A nanobody against a bacterial LAGLIDADG homing endonuclease domain-containing protein

Target: MLLRGYKFTVGMCLADSEKIRIVAKLTDDIGDVLPYLNATFRGCVYNHNEQVLTLKKDGRQITFRPKEIAITKLENENKARKILDWLKNLINKTYDNRENIKPKLDSWLILTPLSLSGSLPGEGL

Starting nanobody (both chains numbered sequentially): EVQLVESGGGLVQAGGSLRLSCAASGFTVSEYQMTWYRQAPGKEREWVAAIPLKIPPIYADSVKGRFTISRDNSKNTVYLQMNSLKPEDTAVYYCNVDILDDDIGGAEYWGQGTQVTVSS

Co-folded model of the target and the binder:
């Protein structure tokens, strides 16, 4: 099990005072899992250089960093816990299977242009 | 309501083939990674194969070259084609999906499973 736990703090969404935003500090570094998570979802964008994965779904944004997950436009803390617990399980399952997907993801990273902060390092693709 | 229903299991001789189906409802199979697991009696459930969205299908080493996972979007169904079956493939096979749902936040769903028995 890679990710054991988290603690989050609550703030207000800048654009919607009826919604909350959370920042969860993680007990473990998930940076190495982020490229694999990018393969799992539609609507993901991965910045390899900063190790930031951004997922946008149904108007909500989830931002993953090595030690942090931020979620916007949440209805309440109970929703935050449900999403974070679900993400924790997904991260751990993805980590457990990393050896099976690593060769394909490495090939995908070489051939797929970065949609954020520029080209993949090195060869000038 | 999200529901997964596996079918296509049965008794087959070693070396034979079966095609498992996972019929999905309540979501669109082309929008999520779909996964097959299996569980033999007295053993822990093991990951078998997945069909992600952005990379080709991935397989456990024990089934590579023999099993193929695929989607049929028109039937909202995922398949596991199992060729060159061995007695050690005997298990209950489960379909699985992780869905991010606005109403409940996020959820994991499992089918009830379909039995595959490979005789020597």
């Amino acid at each position: 099990m890679l990710l054991r736990g988290y603690k989050f703090t609550v703030g207000m969404c800048l654009a919607d005072s009826e919604k909350i935003r959370i920042v969860a500090k993680l007990t473990d570094d998930i940076g190495d899992v982020l490229p694999y998570l990018n393969a799992t979802f539609r609507g993901c964008v991965y910045n390899h250089n900063e190790q930031v994965l951004t997922l946008k779904k149904d108007g909500r944004q989830i931002t993953f960093r090595p030690k942090e997950i931020a979620i916007t436009k949440l209805e309440n803390e109970n929703k935050a816990r449900k999403i974070l617990d679900w993400l924790k399980n997904l991260i751990n399952k993805t980590y457990d299977n990393r050896e099976n997907i690593k060769p394909k993801l490495d090939s995908w990273l070489i051939l797929t242009p970065l949609s954020l902060s520029g080209s993949l390092p090195g060869e000038g693709l | 309501e999200v529901q997964l229903v596996e079918s296509g299991g049965g008794l087959v001789q070693a070396g034979g083939s079966l095609r498992l189906s996972c019929a999905a409802s309540g979501f669109t199979v082309s929008e999520y990674q779909m996964t097959w697991y299996r569980q033999a009696p007295g053993k822990e459930r093991e990951w078998v194969a997945a069909i992600p969205l952005k990379i080709p299908p991935i397989y456990a080493d024990s089934v590579k070259g023999r099993f193929t996972i695929s989607r049929d979007n028109s039937k909202n169904t995922v398949y596991l084609q199992m060729n060159s079956l061995k007695p050690e493939d005997t298990a209950v096979y489960y379909c699985n999906v992780d869905i991010l749902d606005d109403d409940i936040g996020g959820a994991e769903y499992w089918g009830q499973g379909t039995q595959v028995t490979v005789s020597s």

The complexes described here were modeled, so every structure and binding outcome is a prediction rather than a measurement.

Step 1. Engagement of the target by the p.Pro52Leu/p.Tyr59Asn/p.Asp98Phe/p.Glu108Asp variant was predicted to wane sharply relative to its parent, the starting design. No reliable complex emerged. In CDR3, Asp98 and Glu108 had formed salt bridges with target Lys93, which phenylalanine cannot do and a shorter aspartate might miss. The CDR2 residues Pro52 and Tyr59 had only grazed the target. No change could be blamed individually, and all were dropped.

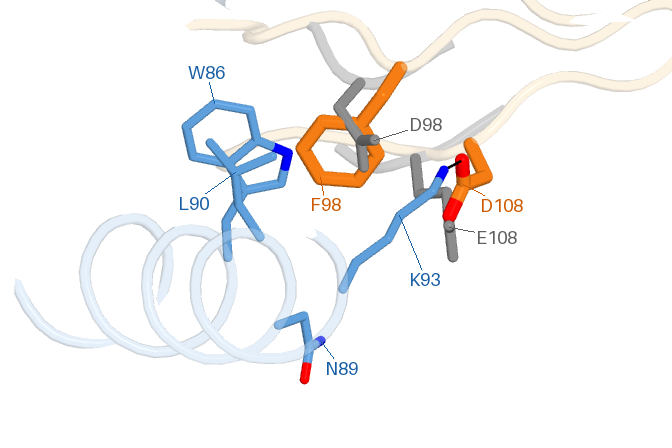
Changes p.Asp98Phe/p.Glu108Asp near target Trp86, Leu90 and Lys93, with old side chains gray, new ones orange and target residues blue. Here and below, any dashes link polar atoms that lie close in one sampled model; some don't hold up in repeat predictions, and the text doesn't count them.

Step 2. The p.Leu53Ile variant engaged the target more strongly than the parent did in the prediction, and became the new parent. Like leucine, this CDR2 isoleucine made a backbone hydrogen bond with target Ala39 and lay against Thr40, Phe41 and Arg42. The contacts did not explain the gain, though a β-branched side chain might have steadied the backbone.

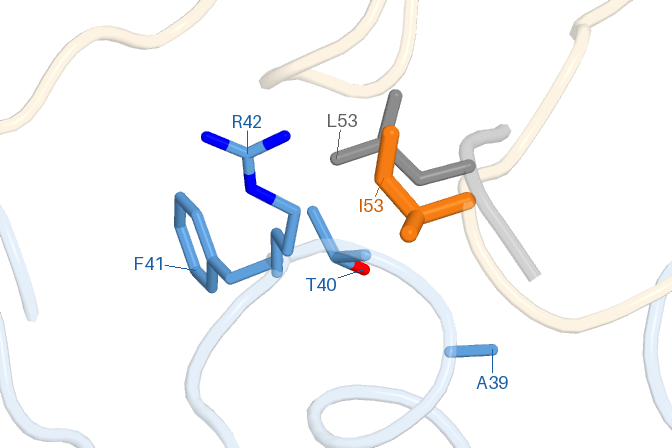
Change p.Leu53Ile beside target Ala39, Thr40, Phe41 and Arg42.

Step 3. Were the binder to take on p.Ile104Asp, the expected result would be little change in binding. Both side chains at this CDR3 position only brushed target Lys79 and Lys82, and the acid formed no salt bridge. The parent was kept.

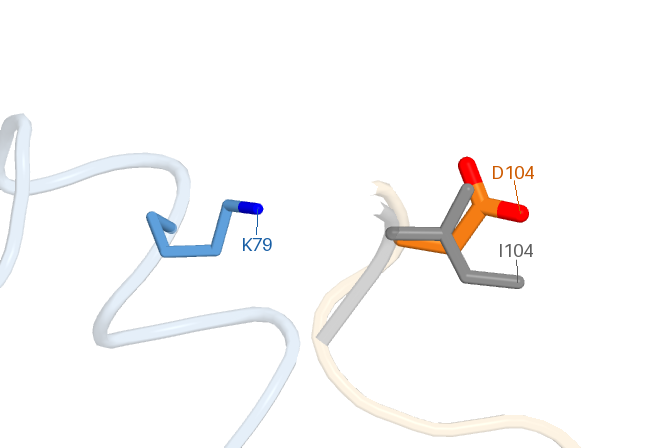
Change p.Ile104Asp near target Lys79.

Step 4. If p.Gln33Met/p.Ile58Lys/p.Ile104Asp/p.Ala107Gly were made, predicted binding would be improved. In CDR1, Met33 kept glutamine's contact with target Thr40, added a backbone hydrogen bond to it and reached the nonpolar Ile101. In CDR2, Lys58 traded contact with target Ile101 and Lys104 for a hydrogen bond to the Lys102 backbone. Gly107 lost a backbone bond to target Trp86, and Asp104 stayed peripheral. Binder Glu31 also gained a backbone bond with target Arg42. The changes shared the credit and were carried forward together.

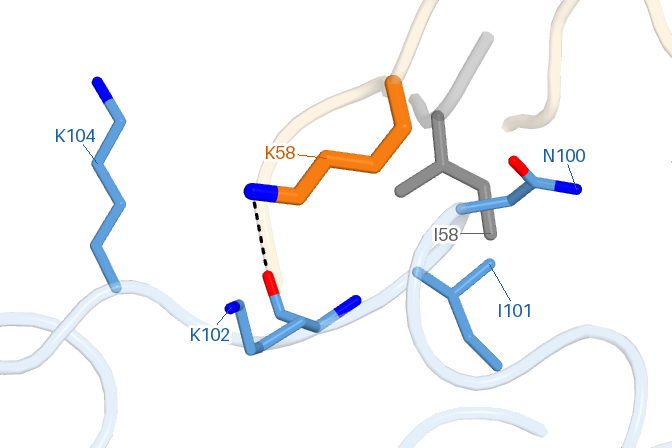
Change p.Ile58Lys among target Asn100, Ile101, Lys102 and Lys104.

Step 5. Engagement by the p.Ser30Ala/p.Asp103Ala/p.Asp104Phe/p.Glu108Gln variant fell steeply in the prediction, with no dependable placement on the target. Glu108 had rested against target Trp86 and paired with Lys93, while the other residues had made only glancing contacts. Stripping acids from a loop facing target Lys79, Lys82 and Lys93 was a plausible cause. The parent stayed.

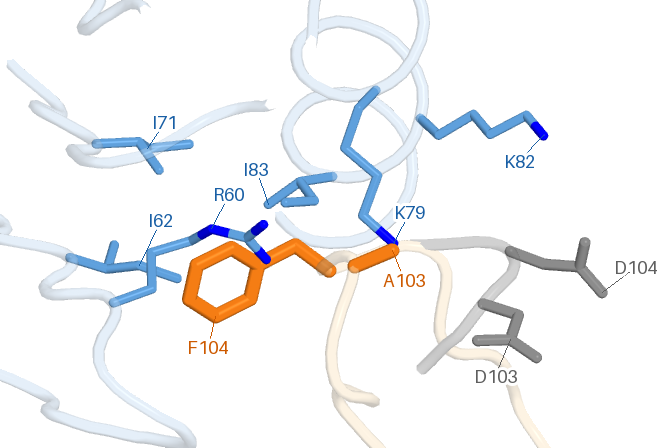
Changes p.Asp103Ala/p.Asp104Phe, laid onto the parent's pose, near target Arg60, Lys79, Lys82 and Ile83.

Step 6. The p.Glu31Trp/p.Asn96Ser variant was computed to engage the target far more strongly than the parent did, and replaced it. In CDR1, Trp31 gave up a salt bridge with target Lys57 but kept the backbone bond with Arg42 and spread across Phe41, Arg42, Gly43, Leu55 and Lys57. In CDR3, Ser96 lost asparagine's hydrogen bond to target Lys93 and found no lasting partner. Burial of the broad indole against nonpolar groups seemed the likelier source of the gain, but neither change was tested alone.

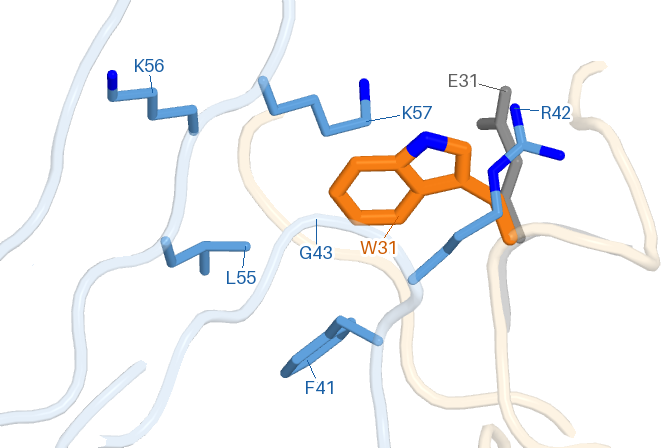
Change p.Glu31Trp against target Phe41, Arg42, Gly43, Leu55 and Lys57.

Step 7. Were the binder to take on p.Asp104Val, the modeled result would be a large loss of binding. Either residue merely skimmed target Lys82. Elsewhere, binder Ser30 lost a hydrogen bond to target Arg42, Asp98 left Trp86, and Leu100 moved from Phe41 to Trp86. This suggested a rearranged loop, but the cause was unclear, since isoleucine had served as well as aspartate in an earlier parent. Valine was dropped.

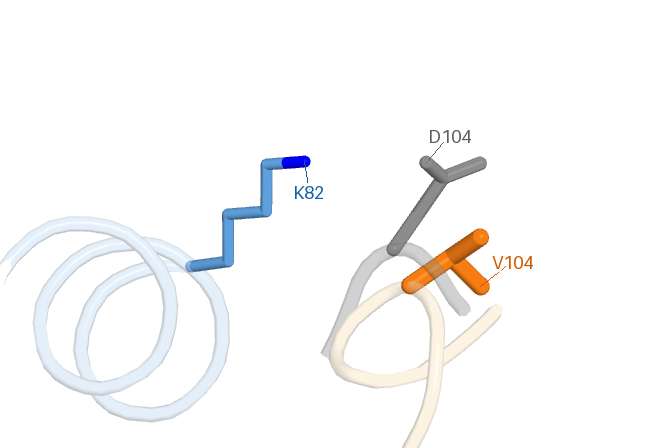
Change p.Asp104Val near target Lys82.

Step 8. If p.Lys54Thr/p.Lys58Gln/p.Leu100Trp/p.Asp101Trp were made, binding would be expected to suffer badly. The variant had no credible docked position and was set aside. In the parent, Lys54 hydrogen-bonded to target Asn38 and the Cys44 backbone, and Lys58 lay along Ile101. Leu100 nestled among target Phe41, Leu55 and Leu87, and Asp101 formed salt bridges with Arg60 and Lys79. Shorter reach in CDR2, or added bulk and lost charge in CDR3, could each have contributed.

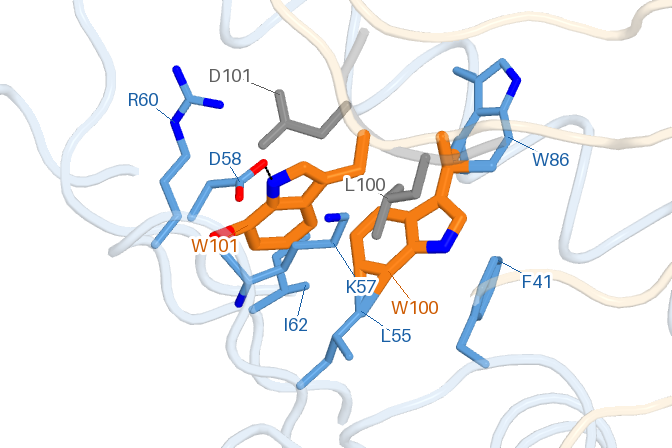
Changes p.Leu100Trp/p.Asp101Trp near target Phe41, Leu55, Lys57 and Arg60.

Step 9. Predicted engagement by the p.Ile99Tyr/p.Asp101Trp variant waned. Tyr99 lost isoleucine's backbone hydrogen bond to target Trp86. Trp101 forfeited the salt bridges with target Arg60 and Lys79 and settled against nothing. Aromatic bulk apparently did not repay these polar contacts, and the parent remained.

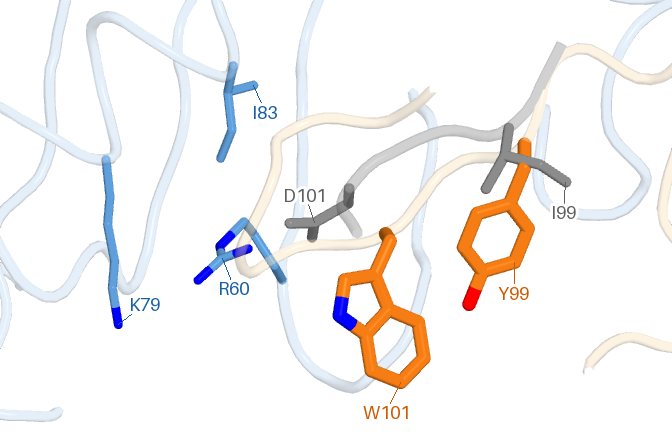
Changes p.Ile99Tyr/p.Asp101Trp near target Arg60, Lys79 and Ile83.

Step 10. The p.Ile53Phe variant engaged the modeled target much less strongly than the parent did. Phe53 kept the backbone bond with target Ala39 and contact with Phe41 and Arg42, but no longer nestled against Ala39. Binder Trp31 lost target Phe41 and Gly43, and Ser30 lost its bond to Arg42. The ring probably crowded CDR1 at a site that had accommodated leucine and isoleucine. Ile53 was retained.

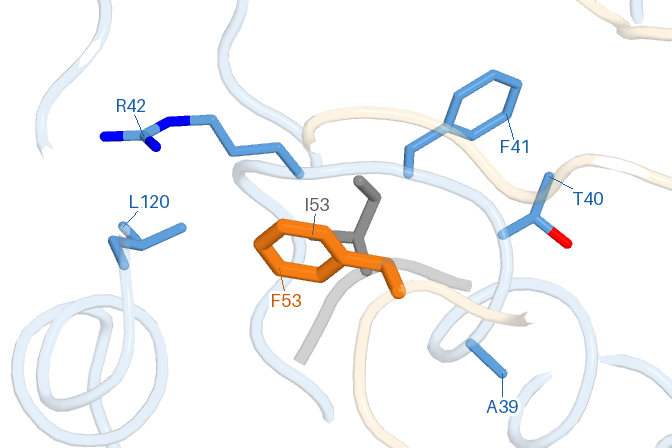
Change p.Ile53Phe beside target Ala39, Thr40, Phe41 and Arg42.

Step 11. Were the binder to take on p.Tyr32Lys/p.Ile99Pro/p.Asp101Lys/p.Gly105Asp, the predicted result would be a severe loss of binding. No trustworthy complex was obtained. Tyr32 had lain against target Phe41, the Ile99 backbone had bonded to Trp86, and Gly105 had skirted Lys79, Lys82, Ile83 and Trp86. Proline could have distorted the loop, and Lys101 would have faced the like charges of target Arg60 and Lys79. These effects were not separable, and nothing was kept.

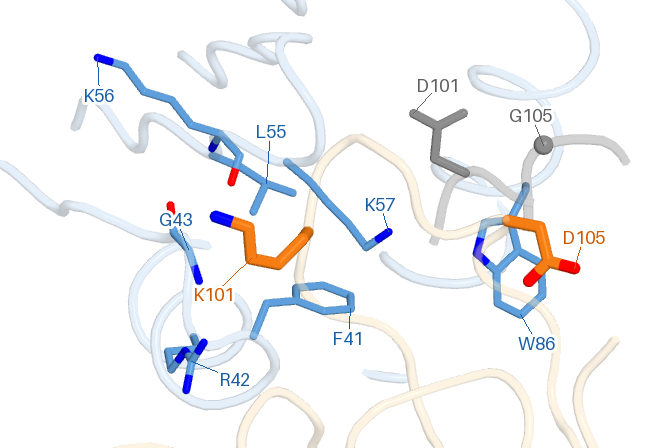
Changes p.Asp101Lys/p.Gly105Asp, laid onto the parent's pose, with target Phe41, Lys57 and Trp86.

Step 12. If p.Gly105Phe were made, computed binding would be heavily compromised. Glycine had lain lightly along the target helix bearing Lys82 and Ile83, whereas phenylalanine held no stable contact. Binder Leu100 lost target Phe41, and Asp101 no longer lay against Arg60. The side chain may have displaced CDR3. The parent stood.

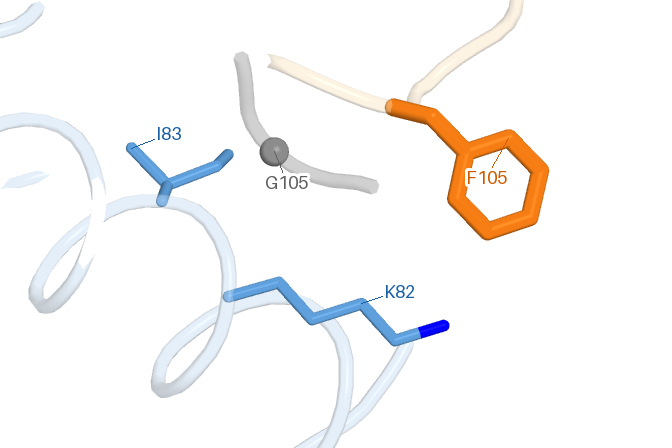
Change p.Gly105Phe near target Lys82 and Ile83.

Step 13. Engagement by the p.Asp98Ala/p.Ile99Val/p.Leu100Phe/p.Asp104Asn variant was predicted to wane markedly. Ala98 lost the salt bridge with target Lys93 and close contact with Trp86 and Leu90, and Val99 lost the backbone bond to Trp86. Phe100 left leucine's pocket for target Lys57, Ile62, Ile83 and Trp86, while Asn104 remained marginal. Binder Asp102 replaced Asp101 in pairing with target Arg60, suggesting a shifted loop. The set was discarded.

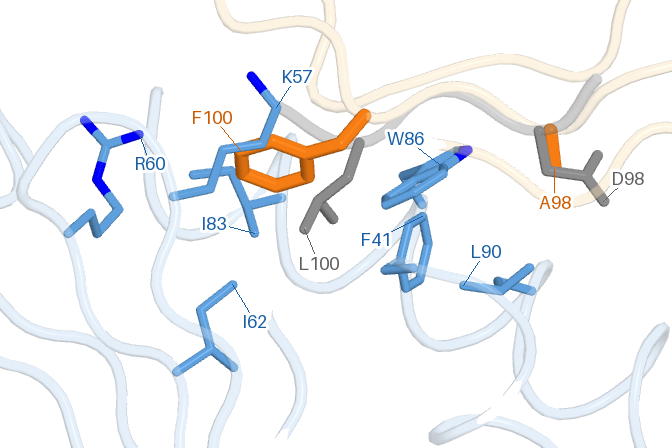
Changes p.Asp98Ala/p.Leu100Phe among target Phe41, Lys57, Ile62, Trp86 and Leu90.

Step 14. The p.Ile53Glu/p.Gly105Asp variant was predicted to engage far less strongly than the parent did, and yielded no convincing complex. Glutamate would have put a charge where isoleucine covered target Ala39 and Phe41, and aspartate added a side chain where glycine ran beside the helix. Either might have been responsible, and neither was adopted.

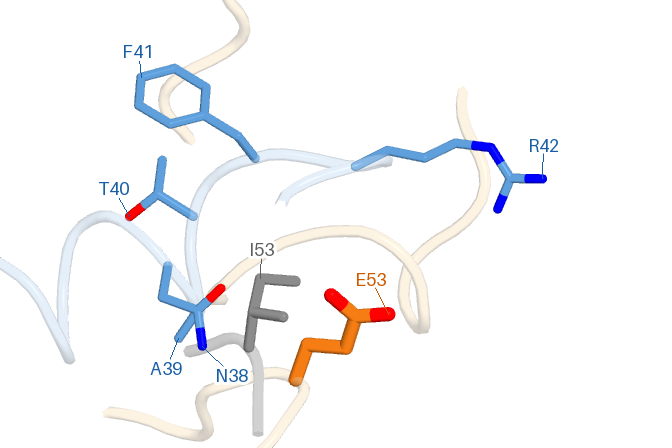
Change p.Ile53Glu near target Asn38, Ala39, Phe41 and Arg42.

Step 15. Were the binder to take on p.Gly105Glu, a large loss of binding would be expected. Despite the target lysines near glycine's position, glutamate found no steady partner. Binder Asp98 lost target Trp86, and Asp102 came close to the like-charged Asp58. A complementary charge seemingly could not make up for losing glycine, which was retained.

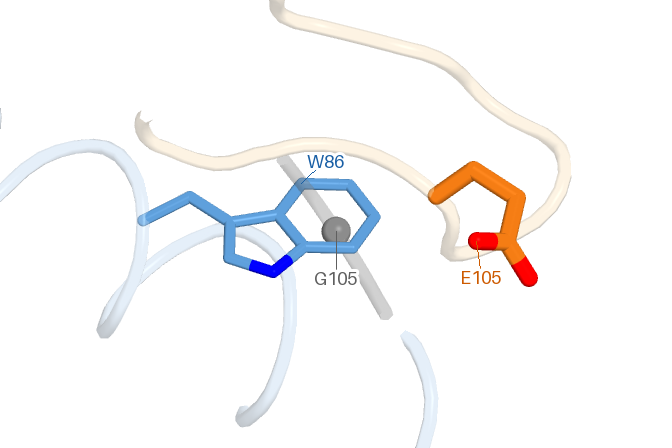
Change p.Gly105Glu near target Trp86, with the parent laid onto the new pose.

Step 16. If p.Gly105Ile were made, modeled binding would be greatly compromised. Isoleucine lost glycine's light contact with the helix, and binder Asp101 lost its salt bridge with target Arg60. Aromatic, acidic and aliphatic replacements had all fared poorly, implying a need for glycine's small size or backbone freedom. The parent was kept.

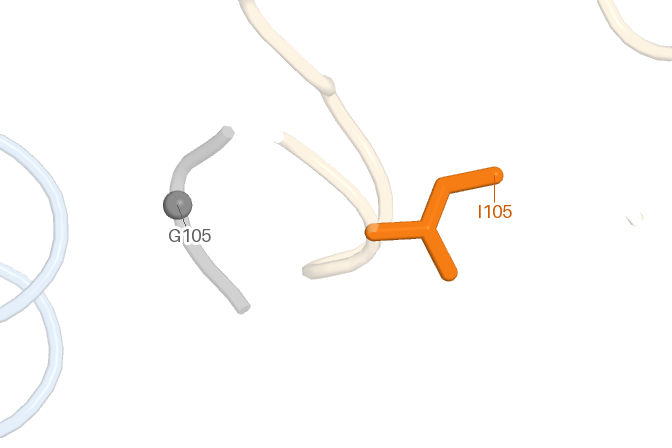
Change p.Gly105Ile, with the parent laid onto the new pose and no target residue close enough to draw.

Step 17. Predicted engagement by the p.Asp104Asn variant persisted about unchanged. Asparagine grazed target Lys82 just as aspartate had, so the charge here appeared dispensable. The parent was not replaced.

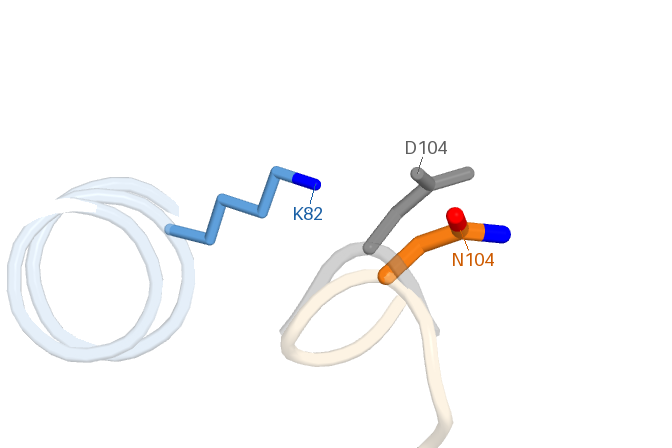
Change p.Asp104Asn near target Lys82.

The best design came from step 6 and carried p.Glu31Trp/p.Gln33Met/p.Leu53Ile/p.Ile58Lys/p.Asn96Ser/p.Ile104Asp/p.Ala107Gly. It was predicted to bind far better than the starting nanobody, through a confidently modeled interface.

Final sequence: EVQLVESGGGLVQAGGSLRLSCAASGFTVSWYMMTWYRQAPGKEREWVAAIPIKIPPKYADSVKGRFTISRDNSKNTVYLQMNSLKPEDTAVYYCSVDILDDDDGGGEYWGQGTQVTVSS

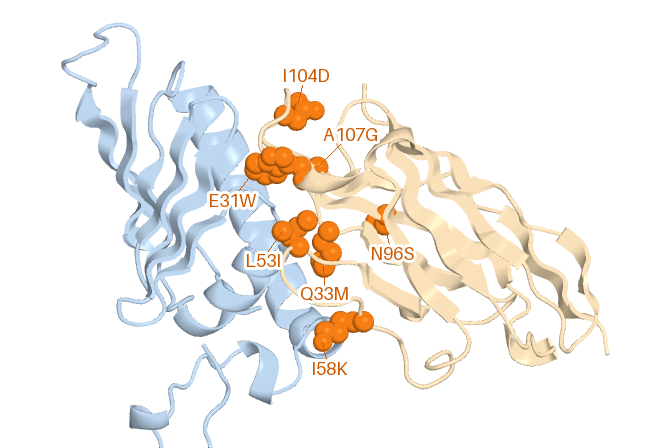
The final complex, with the target pale blue, the binder pale orange and side chains that differ from the start as orange spheres.

Overall, the predictions favored nonpolar cover around target Phe41, backed by backbone hydrogen bonds to Ala39, Thr40 and Arg42. The binder supplied these through a broad aromatic at 31, methionine at 33 and an aliphatic residue at 53, preferably isoleucine. Tyr32 and Leu100 completed the cover, and Lys54 reached target Asn38 and the Cys44 backbone. In CDR3, the favored design placed acids at 98 and 108 against target Lys93 and at 101 against Arg60 and Lys79, with the Ile99 backbone bonded to Trp86. Most of these preferences rested on grouped changes.

Single changes argued against phenylalanine at binder position 53, valine at 104, where aspartate and asparagine were interchangeable, and every tested replacement of Gly105. Grouped changes also cautioned against removing the paired acids or putting aromatics at 99 to 101. Sparse target contact did not mean that a position was free to vary.